Designing a minibinder for a host attachment protein

How does a small helical protein hold a surface where oily and charged groups lie side by side? This site, on a host attachment protein from Pseudomonadota, mixes tryptophans, phenylalanines and leucines with lysines, arginines and glutamates. A binder has to cover nonpolar surface while leaving polar groups either a partner or access to water.

Target sequence: MLSSKTLILITDSKVAKFYSSKGSHVQDLLKSIAAEKWWKMLIQKGRDNFFHKMGVSSHFFDPHHEAKENERRSFSLEIKYTLKNVLKSYPADCIVIFSEPKMLGELRKNLASEFKALIHKEINKDLTHCTLQEISGYLRNV

Starting binder: SDDEEDQMEMLRINYKMMMQIFDRLFKLVKKAPEEEREEFYAVVRDLKKELMKEMKKQRKRILRDAAEEEEEEEAEQ

All structures and binding effects here are computed, not observed. The binder meets the target with two helices, and every change is made to the binder. Each design is built on the incumbent, the best so far, and replaces it only if predicted to be better. The starting binder is the first incumbent.

1. Is E9S+R24M positive, negative or null for affinity? Negative, by prediction. On the first helix, E9 forms a salt bridge with target R73, and R24 donates a hydrogen bond to the backbone of target F60. Serine and methionine keep neither, although M24 lies against target F60 and H64. Either loss could explain the decline.

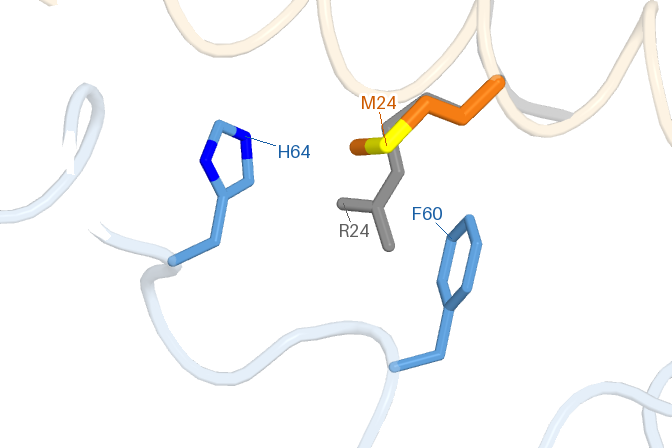
R24M beside target F60 and H64, with the old side chain gray, the new one orange and the target's residues blue. Here and below, any dashes link polar atoms that lie close in one sampled model; the text goes by what most predictions agree on, which may be fewer bonds.

2. Does M18F raise, lower or preserve binding? It lowers predicted binding sharply. Both side chains rest against target W39 from the first helix, but with the ring in place, binder M55 loses W39 and binder I21 loses target F60. A rigid ring probably fits poorly where flexible methionine can adapt.

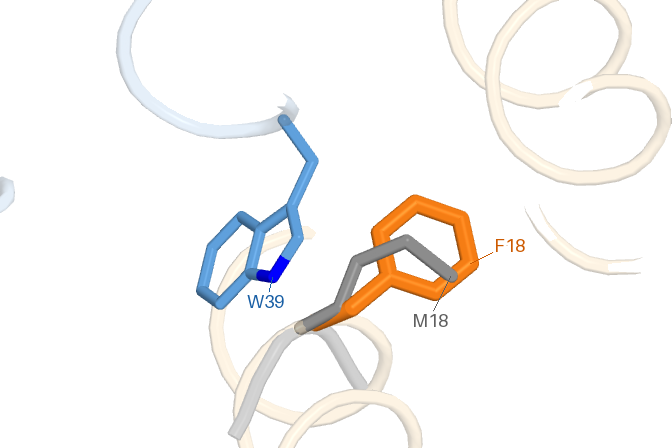
M18F beside target W39.

3. Could R24Y+E54F cost the binder some grip? Yes, the modelled grip loosens. Y24 still touches target F60 but gives up arginine's backbone hydrogen bond, and binder L28 slips off F60. On the second helix, F54 meets target W38 just as glutamate does, so neither ring finds a new partner.

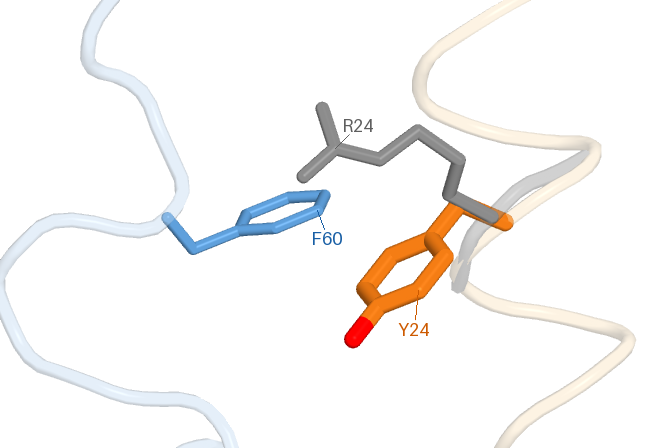
R24Y beside target F60.

4. Should I expect R24H+F40I to boost binding? No, expect a decline. H24 also lacks the bond to the backbone of target F60. On the second helix, F40 covers target F50, K53 and M54, whereas the smaller isoleucine keeps no lasting hold on the target. Uncovering that patch plausibly adds to the cost.

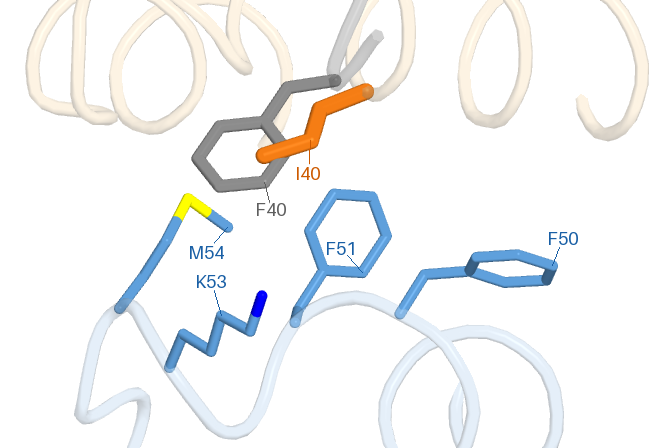
F40I with target F50, F51, K53 and M54.

5. Does E9A+M17W compromise binding? Yes, severely, in the prediction. Alanine removes the salt bridge to target R73. On the first helix, M17 lies against target W39, N70 and E71; tryptophan leaves N70 and spreads onto K37, K40 and P63, while binder N14 loses its hydrogen bond to target S74. The bulk may disturb the local fit, though its effect is not isolated.

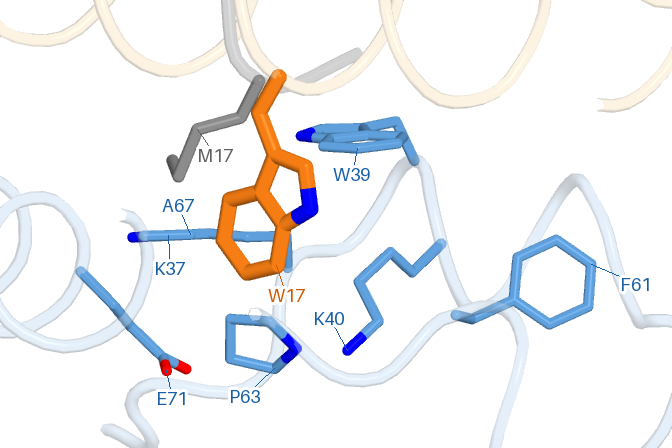
M17W among target K37, W39, K40, P63 and E71.

6. How does D6E rate for affinity? Negative, most likely. Near the start of the first helix, D6 touches target L77 and pairs with K80. The longer glutamate keeps that salt bridge and adds one to target K84, but leaves L77 and approaches the negative E114. Repulsion and lost packing may outweigh the added pairing.

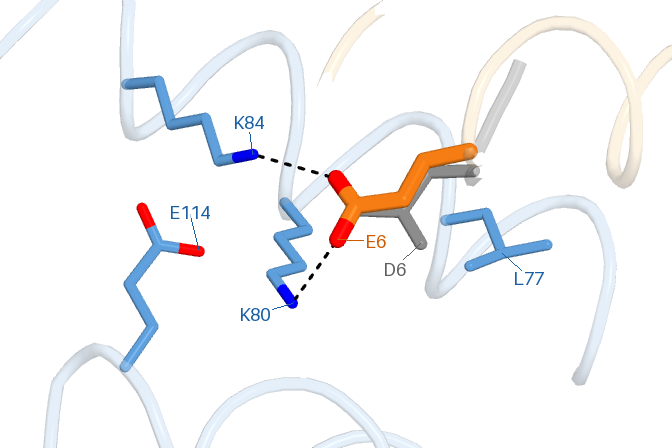
D6E with target L77, K80, K84 and E114.

7. What does L28M+E54D do to binding? It lowers it, according to the model. Late in the first helix, M28 extends leucine's contact with target F60 to G55 and V56, and D54 stays against target W38. Meanwhile binder I21 loses F60 and binder D3 sits less closely against target K84. The longer reach brings no net gain, and the contacts do not single out a cause.

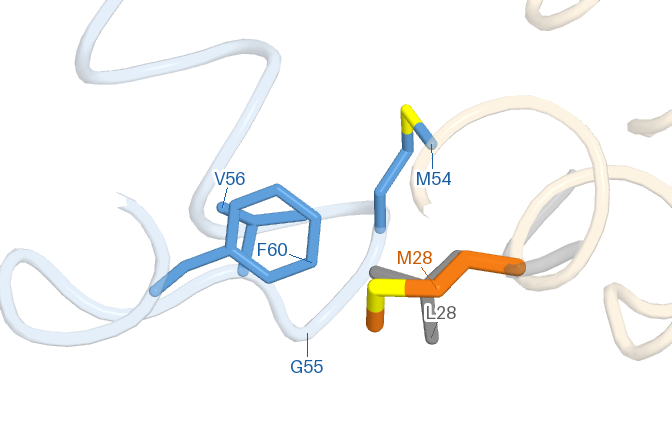
L28M near target G55, V56 and F60.

8. Could L47Q+E54Y loosen the binder's hold? Yes, a looser hold is predicted. On the second helix, L47 touches target I43 and R47, and polar glutamine keeps only R47. Y54 adds a hydrogen bond to target E36 and contact with M41, but binder N14 shifts from target W39 to W38. The gains apparently fail to repay the losses at I43 and W39.

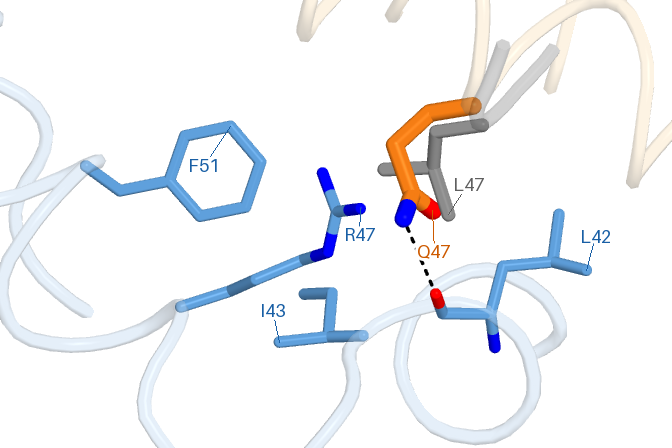
L47Q with target L42, I43, R47 and F51.

9. Is I21V likely to boost binding? No, expect little change. In the first helix, I21 touches target W39, F60 and F61. Valine, one carbon smaller, gives up only F60, which suggests that this particular contact is dispensable. The starting binder remains the incumbent.

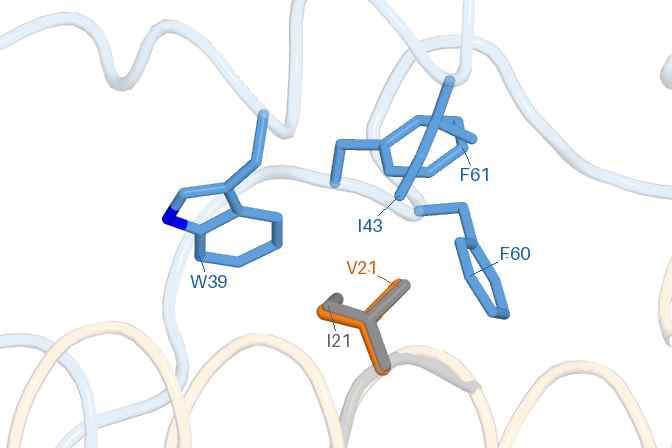
I21V with target W39, I43, F60 and F61.

10. Is binding compromised by L25K? Yes, predicted binding falls steeply. L25, on the first helix, nestles against target F51 and F60. With lysine there, the model cannot place the binder with confidence, so the new contacts are unknown. Burying a charge among aromatic rings is a plausible cause.

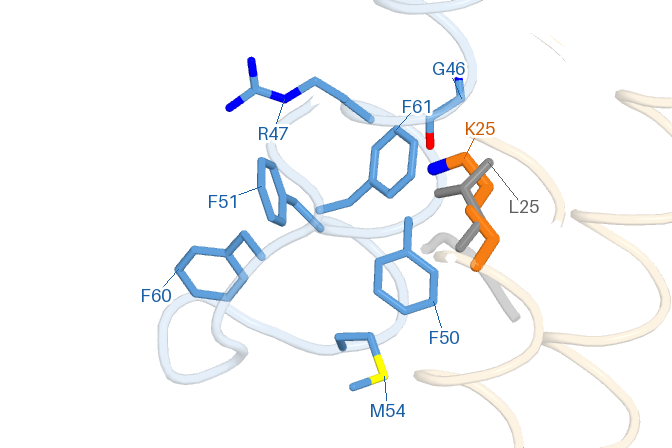
L25K with target residues including F51 and F60.

11. Is M17I+M18F a gain, a loss or neither for affinity? A large predicted loss. I17 keeps methionine's partners, target W39, N70 and E71, and F18 touches W38 as well as W39. Binder N14, however, loses its hold on W39. Since M18F alone causes a large decline, it could account for this one without help from isoleucine.

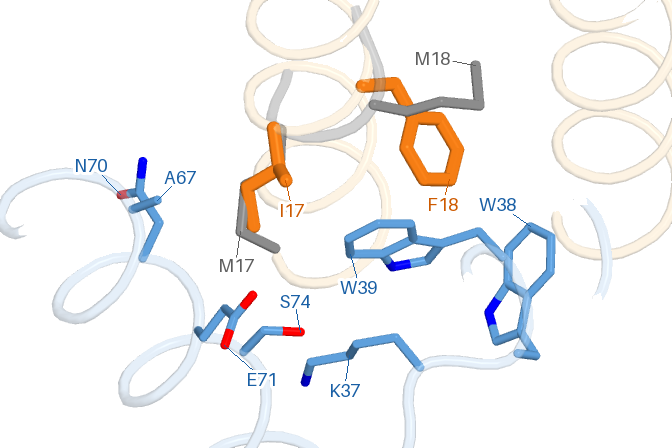
M17I+M18F with target W38, W39, N70 and E71.

12. Does M17N strengthen, weaken or preserve binding? It weakens it, by computation. The shorter, polar asparagine retains target W39 but no longer touches N70 or E71, and farther along the helix binder Q7 leaves target Y81. Methionine's length and flexibility seem well suited to spanning this part of the site.

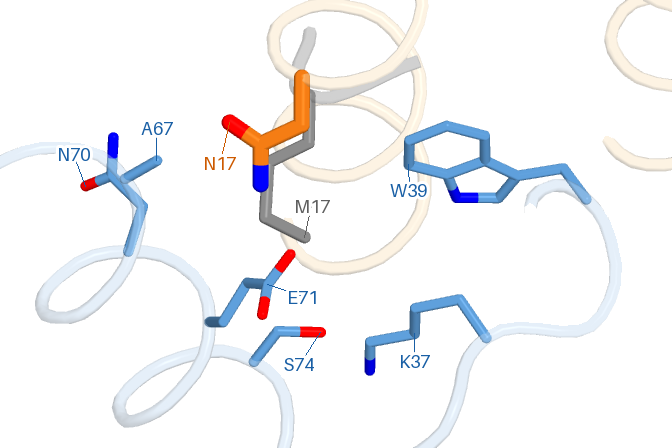
M17N with target W39, N70 and E71.

13. Might V44Q+E50A cost some grip? Yes, the computed grip slackens. Both changes are on the second helix. V44 touches target F50 and M54, while glutamine makes no consistent contact. Alanine forfeits E50's salt bridge to target R47 and only grazes L42. The nonpolar and electrostatic losses arrive together, so their shares are unknown.

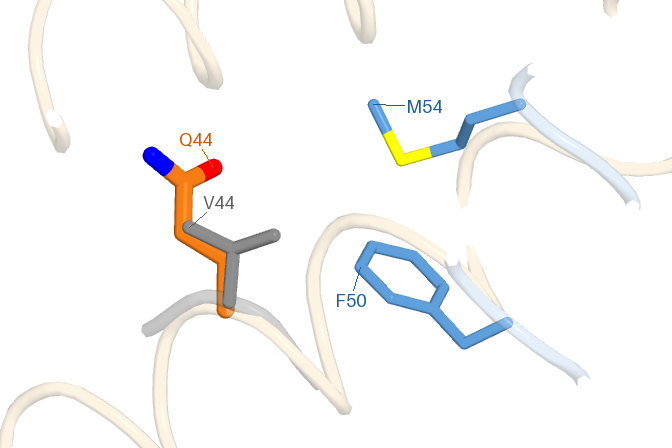
V44Q beside target F50 and M54.

14. Should I expect stronger binding from R24E+E54D? No, a decline is expected. D54 remains against target W38 and E24 against target F60, but a carboxylate cannot replace arginine as a hydrogen-bond donor. Every replacement of R24 so far loses that bond and fares worse, though always alongside another change.

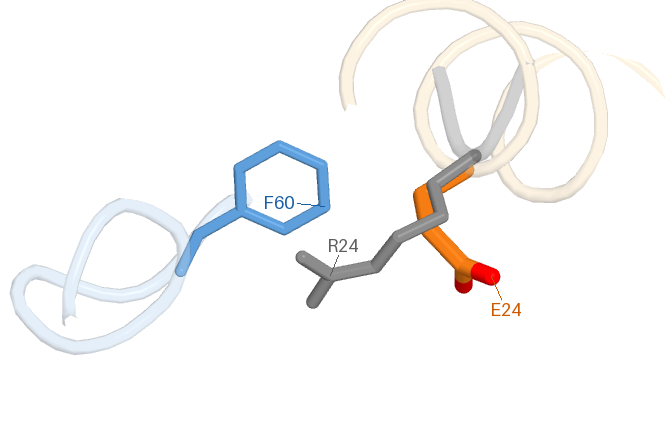
R24E beside target F60.

15. Does I21D compromise binding? No, it strengthens predicted binding. Aspartate gives up isoleucine's nonpolar contact with target W39 and F60, keeps F61, and accepts a hydrogen bond from W39, whose ring NH is a good donor. Binder N14 loses its own bond to W39, and binder E50 its salt bridge to target R47. As valine makes little difference here, the benefit probably comes from the carboxylate more than from size. This design becomes the incumbent, carrying I21D forward.

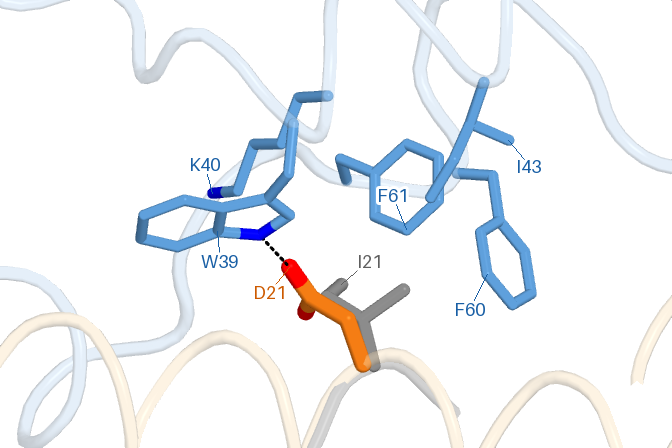
I21D with target W39, K40, I43, F60 and F61.

16. How does M10I+N14D rate for affinity? Negative, most likely. On the first helix, I10 keeps methionine's contacts with target L77 and E78. D14 retains the hydrogen bond to target S74 and pairs with K37, while binder D21 pairs with target K40. But D14 also sits near the negative target E78, and binder D6 leaves L77. Repulsion or a poorer fit of branched isoleucine could be responsible.

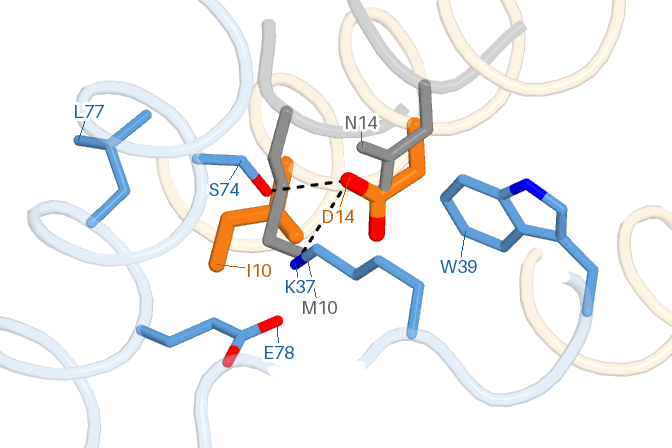
M10I+N14D with target K37, W39, S74, L77 and E78.

17. Does E54R raise, lower or preserve binding? It roughly preserves it, in the model. Arginine lies along target W38 as glutamate does, and some packing elsewhere, including binder F22 against target I43, is lost at little apparent cost. Charge seems to matter little at this position. The incumbent keeps E54.

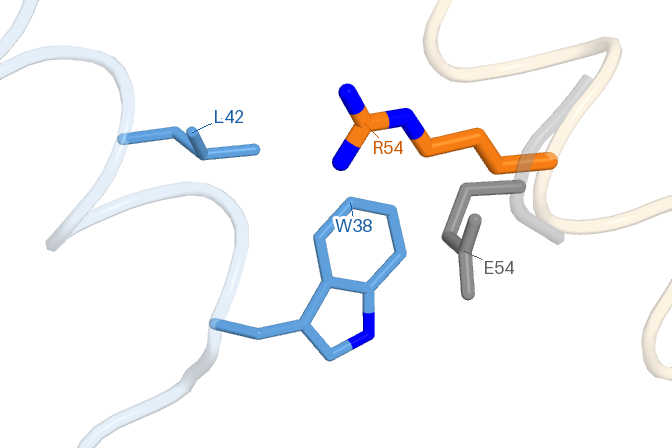
E54R beside target W38 and L42.

18. Could N14D+L51G cost the binder some grip? No, the predicted grip tightens. D14 again pairs with target K37 and bonds to S74, now without the close approach to E78, and binder D21 pairs with target K40. On the second helix, glycine gives up leucine's contacts with target W39, L42 and I43, only brushing W38 and L42. Binder R24 loses its bond to target F60, and binder L25 leaves target F51. Removing the leucine may let the helices settle around the new salt bridges, but neither change is tested alone. Both are kept.

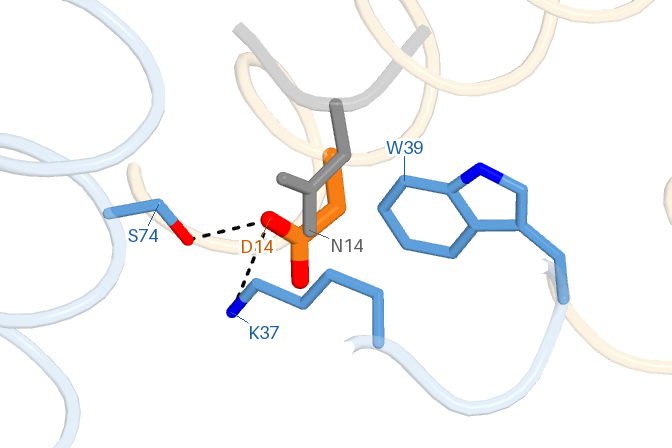
N14D with target K37, W39 and S74.

The best design overall is N14D+I21D+L51G, predicted to bind far better than the start, with a confidently modelled interface.

Final binder: SDDEEDQMEMLRIDYKMMMQDFDRLFKLVKKAPEEEREEFYAVVRDLKKEGMKEMKKQRKRILRDAAEEEEEEEAEQ

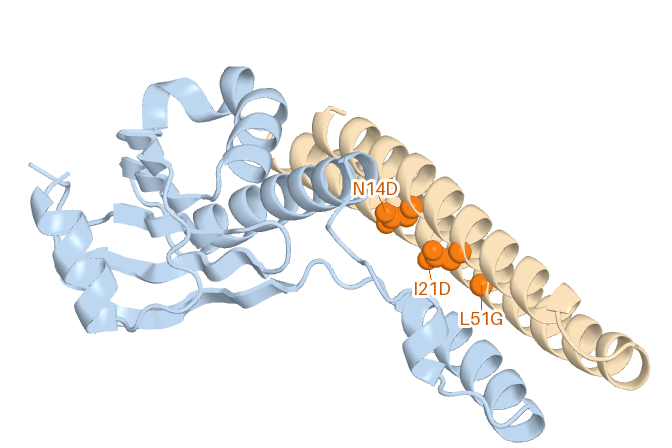
The whole final complex, with the target pale blue, the binder pale orange and the side chains that differ from the start as orange spheres.

What does this target want from a binder? The predictions favor flexible nonpolar side chains around target W39, flanked by well-placed carboxylates. Binder M17, M18 and M55 provide the cover. Aspartate at binder position 21, the only improvement isolated, bonds to W39 and in the final design pairs with target K40. Aspartate at 14 pairs with target K37, but is favored only in company with glycine at 51.

Toward one end of the site, the predictions favor short, acidic binder D6 against target K80, with M10 and I13 covering the neighbouring helical surface. Toward the other, they favor nonpolar residues: binder L25 finishes against target I43, G46 and R47, and binder L28 and F40 against target F50. Binder position 54 accepts either charge beside target W38. Designs replacing R24 fare worse, yet it makes no target contact in the final complex, so its hydrogen bond does not appear essential.

The clearest things to avoid are phenylalanine at binder position 18 and lysine at 25, followed by asparagine at 17 and glutamate at 6. Extra contacts often accompany weaker predicted binding here, so the predictions favor side chains that suit their partners without dislodging their neighbours.